Fitting a nanobody to Arabidopsis immune-associated nucleotide-binding protein 2

An arginine on a helix of immune-associated nucleotide-binding protein 2, from Arabidopsis thaliana, offers a binder both a positive charge and a long side chain to lean on. The binder here is a nanobody, which meets this target with its loops CDR1, CDR2 and CDR3 and part of its framework.

Target sequence: MGTSVSKPVSDDKKKGTSVSKPVKNIVLVGRSVNGICTTGNNILGQNKFGSEGAFMHCQMYSTTTPDGQMINVIKTPGMFDLSVSEDYISKEIINCLTLAEEGVHAVLFVLSMKNRITQEEEYALNTLQRIFGSKILEYLIFLLIDGEKFEAKEFEDYFPECCPEFLMRVLRFCNGRKVLFNNMTNDEGVKAEQVNQVMAHVAAISKKNDEKPYTEDMYRNIKVNTFFSLIAFI

Starting nanobody: EVQLVESGGGLVQAGGSLRLSCAASGFIVRLAIMGWYRQAPGKQRVVVASIFDPGNINYPDSVKGRFTISRDNAKNTVYLQMNSLKPEDTAVYYCAKLDLVDPDYAHWGQGTQVTVSS

Computed backbone of the complex, before any changes:
Amino acid sequence: MGTSVSKPVSDDKKKGTSVSKPVKNIVLVGRSVNGICTTGNNILGQNKFGSEGAFMHCQMYSTTTPDGQMINVIKTPGMFDLSVSEDYISKEIINCLTLAEEGVHAVLFVLSMKNRITQEEEYALNTLQRIFGSKILEYLIFLLIDGEKFEAKEFEDYFPECCPEFLMRVLRFCNGRKVLFNNMTNDEGVKAEQVNQVMAHVAAISKKNDEKPYTEDMYRNIKVNTFFSLIAFI
Amino acid sequence: EVQLVESGGGLVQAGGSLRLSCAASGFIVRLAIMGWYRQAPGKQRVVVASIFDPGNINYPDSVKGRFTISRDNAKNTVYLQMNSLKPEDTAVYYCAKLDLVDPDYAHWGQGTQVTVSS
């Protein structure tokens, strides 16, 4: 982040077992109309997504968060993109596992607070669960954008008052993990703080999962044991 | 609001065929995970077909090759074509809108009886 003012620190005094923090892989998903590119750029602190015309593929860029954690931000193609089939989008979302070599540490589901939440969001969440199994919900964080006009009290009540019951159920399963994310701010303190809030949830997810990210092996096991087994005895 | 109405059940001879229909209202079938379940007397309700999209259709081995789930998105309706019916297929058949997060929030129809005589 170009304003880091760290002085050189001699590494000669580090103990021999010290290692760098591993890079964390953060995957952005959501409907194409919900500002995925802008959100990804604000997490990166750079205008990388959407400027190259490769929005039909997963794209990955790396940055260091304000609190010093190295991350890969992986943007997936927007769901309900009218120019491609749902089958293509699903296959491309699976390719995020290839980019996330050691696994996915969090999935950020972008929701706009200015748009009515419809069954398309339910379909998108079901698509994630179909692709990755219900295990992926243990890594899910909701990012709520376009909420600038909500007072703190109104934001606190947003989900119970404005969201369909299916979304409330997913949020409860995700242990309430949500962040109000302001894509329009020019305040560098606000920018840093909201990224830090995301990273706090990423750390909590890691702790709850014994530091195991969502891996390609987990994906393969779900494909073998099938989505069908999960619904067999409802 | 969410309603599922099954039809097409009845009595059929072994080896015969039936087509069940599930007319849905209050939601869009194309955007939902839909399933057919059956419950024989004294047994658990078990899945016999599910559909999320054309690339994600699943059957248990007991009916694979004999049963086909399909949907008509324009009519907001899900079908179960049952061929080569056996007496062990006798059950009440239920249409469901599934909830992957919490199975208690699945929506069920009232069911339609299928009886296969030997």
């Amino acid at each position: 982040m170009g304003t880091s003012v760290s002085k050189p620190v001699s590494d000669d005094k580090k103990k021999g077992t010290s290692v760098s923090k591993p890079v964390k892989n953060i995957v952005l998903v959501g409907r194409s109309v919900n500002g995925i590119c802008t959100t990804g750029n604000n997490i990166l602190g750079q205008n990388k997504f959407g400027s190259e015309g490769a929005f039909m593929h997963c794209q990955m860029y790396s940055t260091t968060t304000p609190d010093g954690q190295m991350i890969n931000v992986i943007k997936t193609p927007g769901m309900f993109d009218l120019s491609v089939s749902e089958d293509y989008i699903s296959k491309e979302i699976i390719n995020c596992l290839t980019l996330a070599e050691e696994g996915v540490h969090a999935v950020l589901f972008v929701l706009s607070m200015k748009n009515r939440i419809t069954q398309e969001e339910e379909y998108a969440l079901n698509t994630l669960q179909r692709i990755f199994g219900s295990k992926i919900l243990e890594y899910l964080i909701f990012l709520l954008i376009d909420g600038e006009k909500f007072e703190a009290k109104e934001f606190e009540d947003y989900f119970p008052e404005c969201c369909p019951e299916f979304l409330m159920r997913v949020l409860r399963f995700c242990n309430g993990r949500k962040v109000l994310f302001n894509n329009m701010t020019n305040d560098e303190g606000v920018k840093a703080e909201q990224v830090n809030q995301v990273m706090a949830h990423v750390a909590a997810i890691s702790k709850k999962n014994d530091e195991k990210p969502y891996t390609e092996d987990m994906y393969r096991n779900i494909k073998v044991n099938t989505f069908f087994s999960l619904i067999a005895f409802i | 609001e969410v309603q599922l109405v099954e039809s097409g059940g009845g009595l059929v001879q072994a080896g015969g065929s039936l087509r069940l229909s599930c007319a849905a209202s209050g939601f869009i079938v194309r955007l939902a995970i839909m399933g057919w379940y059956r419950q024989a007397p004294g047994k658990q309700r078990v899945v016999v077909a599910s559909i999320f999209d054309p690339g994600n259709i699943n059957y248990p081995d007991s009916v694979k090759g004999r049963f086909t789930i399909s949907r008509d998105n324009a009519k907001n309706t899900v079908y179960l074509q049952m061929n080569s019916l056996k007496p062990e297929d006798t059950a009440v058949y239920y249409c469901a809108k599934l909830d992957l997060v919490d199975p208690d929030y699945a929506h069920w129809g009232q069911g339609t009886q299928v009886t296969v005589s030997s």

At the start, CDR2 surrounds that arginine, R130, while CDR1 lies near target Q119 and CDR3 near target R169. Numbering is sequential along each chain, not by an antibody scheme. All structures and outcomes are predictions, and real binding may differ. Every mutation is in the nanobody, and each design is built on the running best and compared with it.

How does N56D, in CDR2, alter the interaction with the target?

Result: The predicted interaction is slightly enhanced, and N56D is carried forward. Aspartate rests against target R130 as asparagine does. Its negative charge may suit the arginine, although no salt bridge appears at this position.

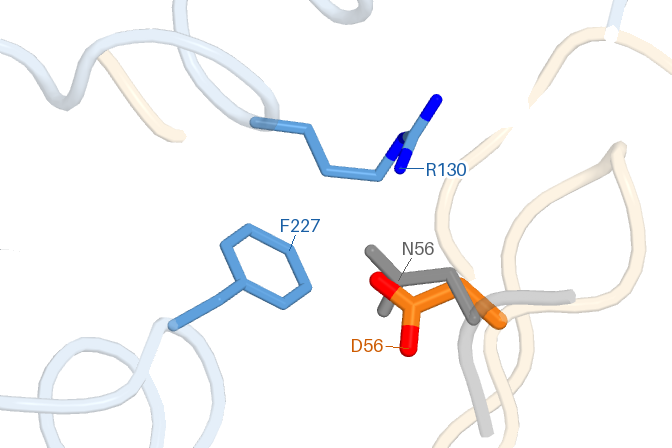
N56D, with the old side chain in gray, the new one in orange, and target R130 and F227 in blue. Throughout, dashed lines are the polar contacts of just the one model drawn; the description keeps to bonds found in a majority of the models.

Gain, loss or no change from I28E and I33L, both in CDR1?

Result: Essentially no change is predicted, so the running best stays. Position 28 keeps its backbone hydrogen bond to target Q119. Leucine at 33 retains target F227 but loses N126, while binder R30 gains a salt bridge to target E120, so gains and losses may cancel.

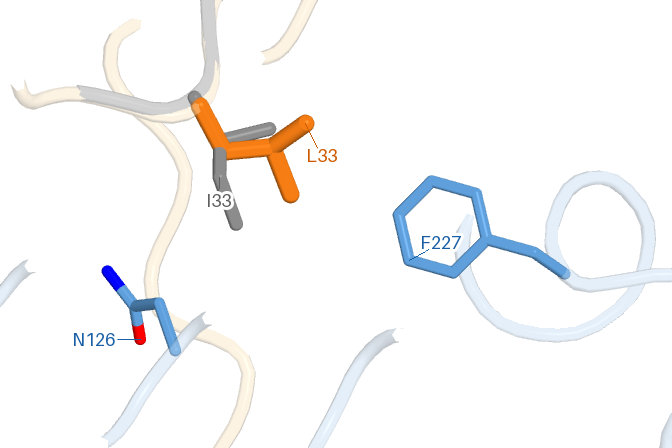
I33L beside target N126 and F227.

How do I28N and L31N in CDR1, with K97H in CDR3, look for binding?

Result: Very poor; predicted binding deteriorates sharply, and the design is dropped. In the running best, L31 nestles among target F80, Q119, E120 and Y123, and binder K97 forms a salt bridge with target E122. The mutant cannot be placed reliably. Losing hydrophobic packing and a charge pair is a plausible cause, but no single mutation can be blamed.

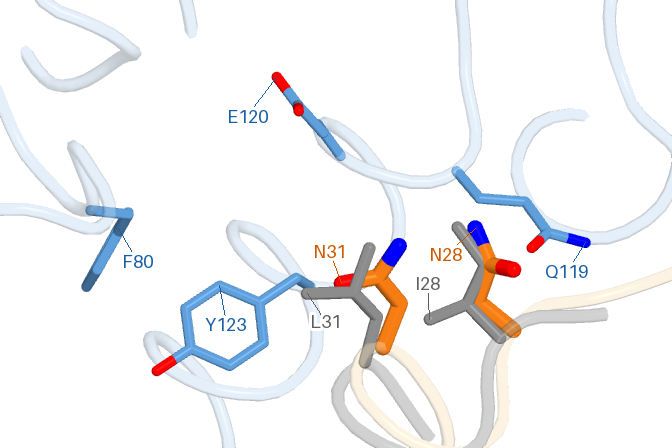
L31N and I28N with target F80, Q119, E120 and Y123.

Should I expect I28D to boost binding?

Result: No, expect a decline, so isoleucine stays. The backbone hydrogen bond to target Q119 survives, leaving no local explanation. Farther away, binder I33 loses target F227 and binder V47 loses target F228, though other contacts form.

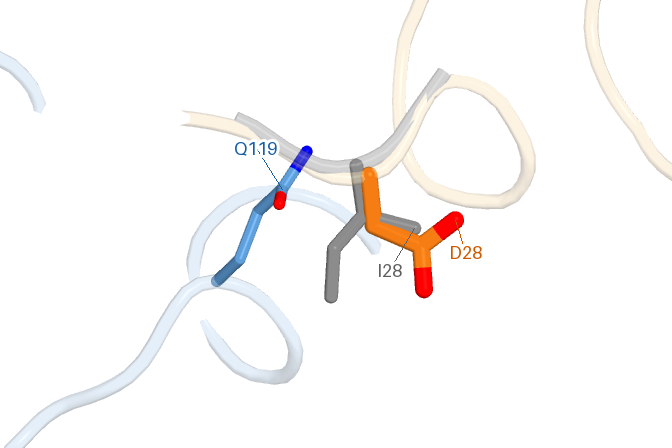
I28D beside target Q119.

How do P54H and Y59F in CDR2, with V101T in CDR3, alter the interaction?

Result: They leave the modelled interaction about the same, and none is kept. H54 gains contact with target E86 and a hydrogen bond to R130, while position 59 loses a faint touch on target F228. T101 gives up target R169 but meets V170 and hydrogen-bonds to Q129. New hydrogen bonds need not bring a net gain, perhaps because polar groups must shed water to form them.

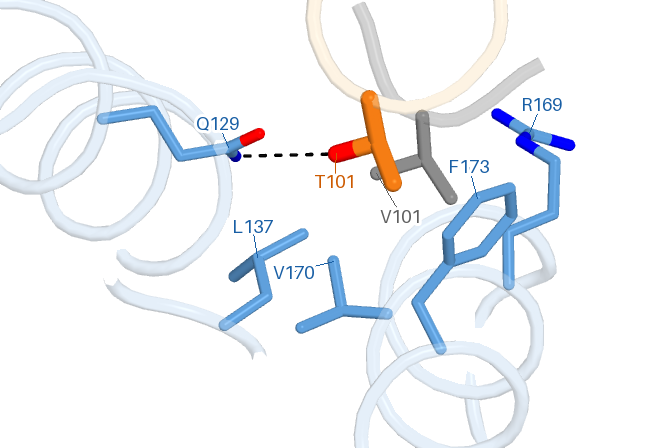
V101T among target Q129, R169, V170 and F173.

Gain, loss or no change from D53G and D56N in CDR2, with V101I in CDR3?

Result: A predicted gain, and this becomes the running best. Glycine at 53 only grazes target Y123, like the aspartate it replaces, and the restored N56 still lies against target R130. I101 contacts target R169 and V170, where valine meets R169 and F173. Glycine may let CDR2 settle, as binder P54 now reaches target E86, but the three contributions cannot be separated.

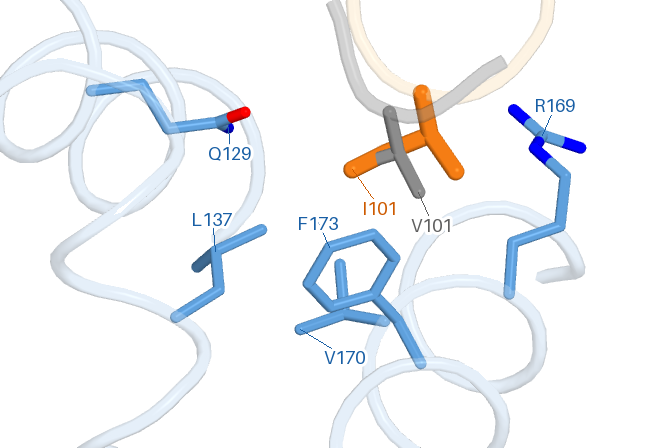
V101I among target R169, V170 and F173.

How do N56D and I101V look for binding?

Result: Poor; predicted binding deteriorates, and both are discarded. Yet D56 adds a salt bridge to target R130, and V101 touches target F173 as well as R169 and V170. These contacts do not explain the decline.

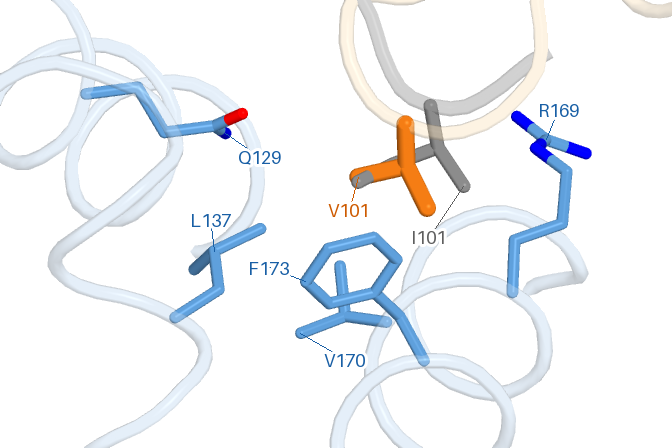
I101V with target R169, V170 and F173.

Should I expect I33L, G55S and I101V, one in each loop, to boost binding?

Result: No, expect little change; the running best stands. L33 lets go of target N126, S55 brushes target E86 where glycine has no lasting contact, and V101 picks up target F173. These small exchanges may balance.

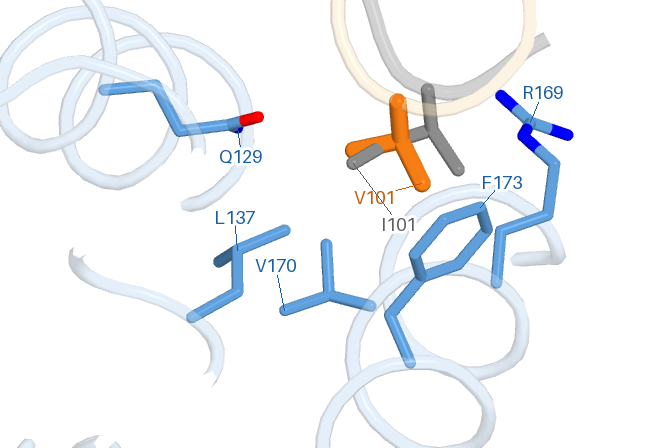
I101V near target L137, R169, V170 and F173.

How does I33V alone alter the interaction?

Result: The predicted interaction is essentially unaltered, and isoleucine stays. Valine reaches the same target residues, N126 and F227, suggesting that isoleucine's extra carbon matters little here.

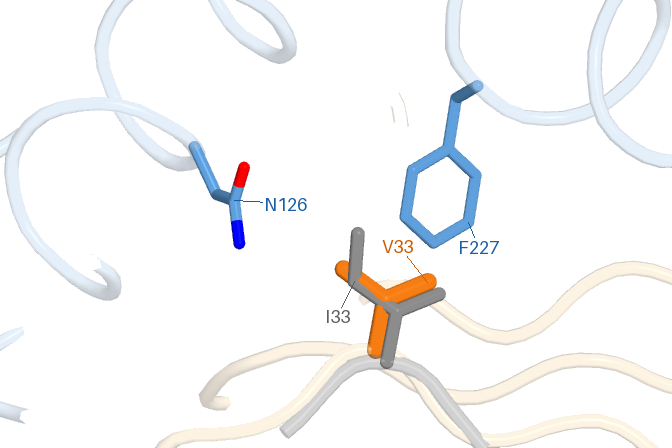
I33V beside target N126 and F227.

Gain, loss or no change from I28Q in CDR1, with F52E and G53V in CDR2?

Result: A large predicted loss, and none is kept. Binder F52 spreads its ring across target Y123, N126, T127 and R130. Glutamate forms a salt bridge with R130 and touches target F227, but abandons the rest. Q28 keeps the backbone bond, and V53 leans on target Y123. The likeliest reading is that a charge pair cannot replace broad aromatic packing, though F52E is not tested alone.

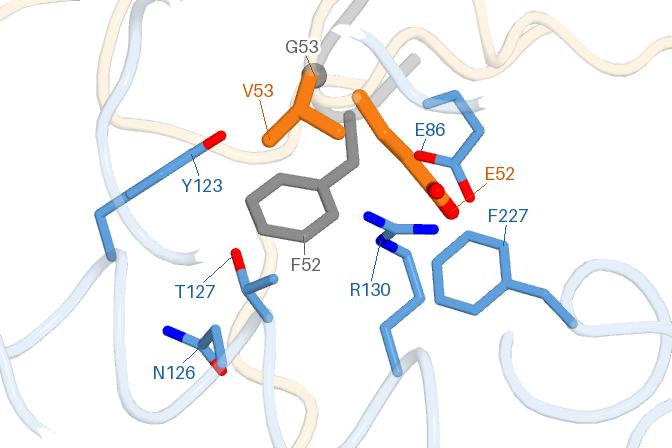
F52E and G53V with target Y123, N126, T127, R130 and F227.

How do G55S in CDR2 and L98P in CDR3 look for binding?

Result: Promising: predicted binding improves, and both join the running best. S55 adds only a light touch on target E86, and proline sits against target I231 as leucine does. The contacts explain little; both mutations restrict the backbone and may steady their loops.

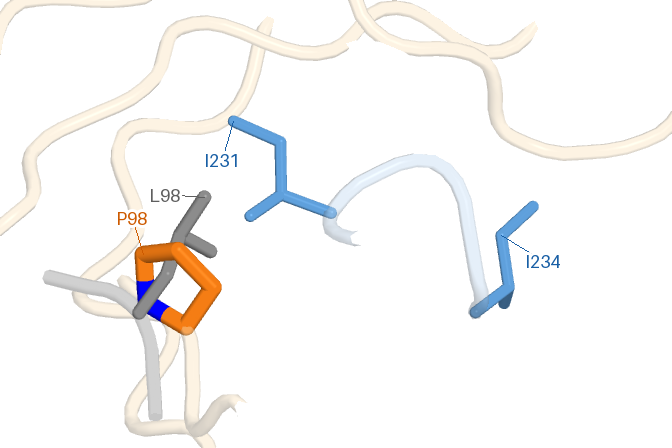
L98P beside target I231 and I234.

Should I expect I33L, N56D and P98G to boost binding?

Result: No, expect a decline, so the design is set aside. The nanobody shifts, and D56 forms a salt bridge with target R130. However, position 33 loses target N126 and only skims F227, while position 98 loses target I231. Looser packing and a more flexible CDR3 may outweigh the bridge.

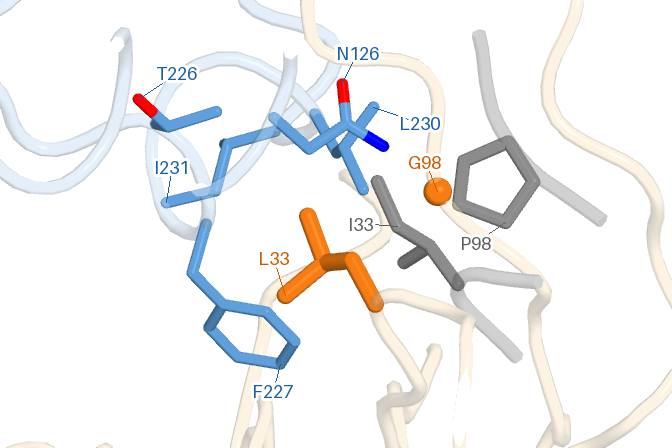
I33L and P98G with target N126, F227, L230 and I231.

How do L31F and A32S in CDR1, with P98M in CDR3, alter the interaction?

Result: The predicted interaction is greatly diminished, and the running best stays. F31 retains target Q119, E120 and Y123 and trades L82 for F80, while S32 gains a hydrogen bond to target Q119. M98 only grazes target I231 and I234. The contacts hardly account for so large a drop; bulk at 31 or the loss of proline's rigidity might contribute.

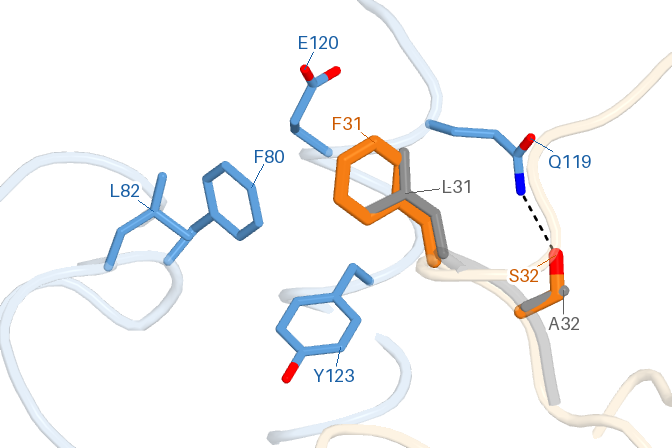
L31F and A32S with target F80, L82, Q119, E120 and Y123.

Gain, loss or no change from I33L, N56D and I101V?

Result: A predicted gain, and all three are carried forward. The nanobody shifts, moving L33 from target N126 and F227 onto R130, with which binder D56 now forms a salt bridge. V101 exchanges target L137 for R169 while keeping V170 and F173, and binder R30 pairs with target E86. Each mutation also appears in a losing design above, so their value seems to depend on the surrounding sequence.

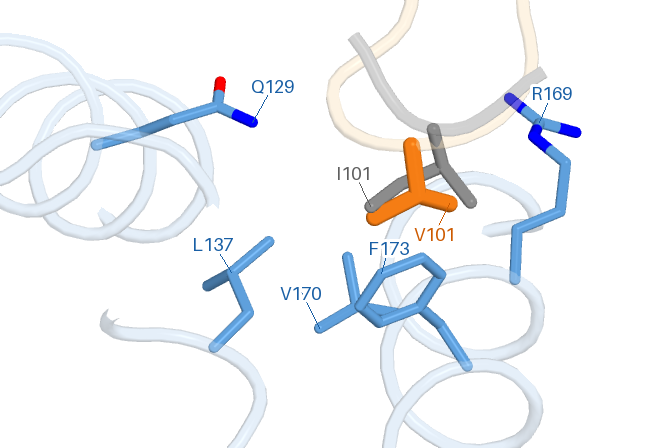
I101V among target L137, R169, V170 and F173.

How do A32T and L33E in CDR1, with L100Y in CDR3, look for binding?

Result: Very poor; modelled binding deteriorates greatly, and none is kept. T32 gains a hydrogen bond to target Q119, and E33 a salt bridge to target R130. But L100 fits against target L125, N126 and V170, with a backbone hydrogen bond to Q129, and tyrosine gives these up to lie against Q129 and R130. It may be too large for leucine's place, although the other mutations could share the blame.

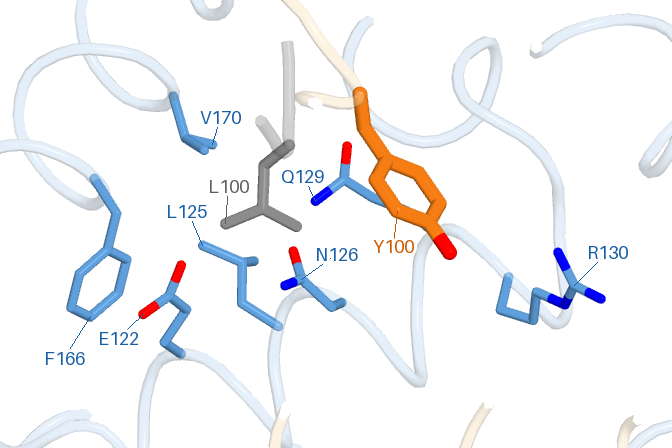
L100Y with target L125, N126, Q129, R130 and V170.

Should I expect G53N in CDR2, with P98G and V101I in CDR3, to boost binding?

Result: No, expect a decline; the running best is retained. Position 53 still only brushes target E86 and Y123. G98 loses proline's faint contact with target L230, and I101 keeps target V170 but loses R169 and F173. A more mobile, less snug CDR3 is a possible cause.

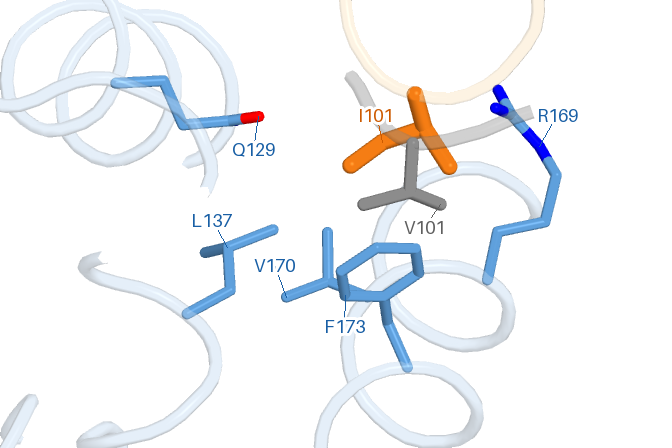
V101I near target R169, V170 and F173.

The best design overall carries I33L, D53G, G55S, N56D and L98P. It is predicted to bind far better than the starting nanobody, with a confidently modelled interface.

Final nanobody: EVQLVESGGGLVQAGGSLRLSCAASGFIVRLALMGWYRQAPGKQRVVVASIFGPSDINYPDSVKGRFTISRDNAKNTVYLQMNSLKPEDTAVYYCAKPDLVDPDYAHWGQGTQVTVSS

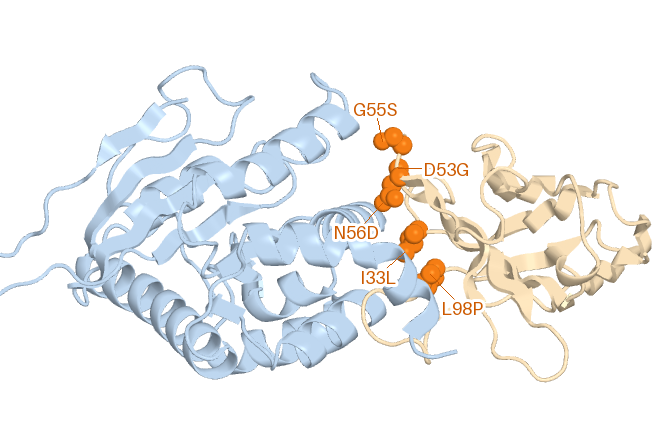
The final complex, with the target in pale blue, the binder in pale orange, and side chains that differ from the start as orange spheres.

For this target, the predictions favor three hydrophobic anchors: leucine at 31 against target F80 and Y123, phenylalanine at 52 along the helix bearing target R130, and leucine at 100 against target L125 and V170. Positions 33 and 101 suit aliphatic side chains, with the best choice depending on context. The framework covers target F227, I231 and I234.

Around this packing, the favored design pairs binder R30 with target E86, binder D56 with target R130, binder K97 with target E122, and binder D99 with target R169. It also has glycine at 53, proline at 98, and a serine at 55 that hydrogen-bonds to target D87.

The predictions argue against aspartate at 28 and, on the evidence of combined mutations, against replacing proline at 98 or making the anchors polar or bulkier. They favor preserving the packing over trading it for an extra salt bridge or hydrogen bond.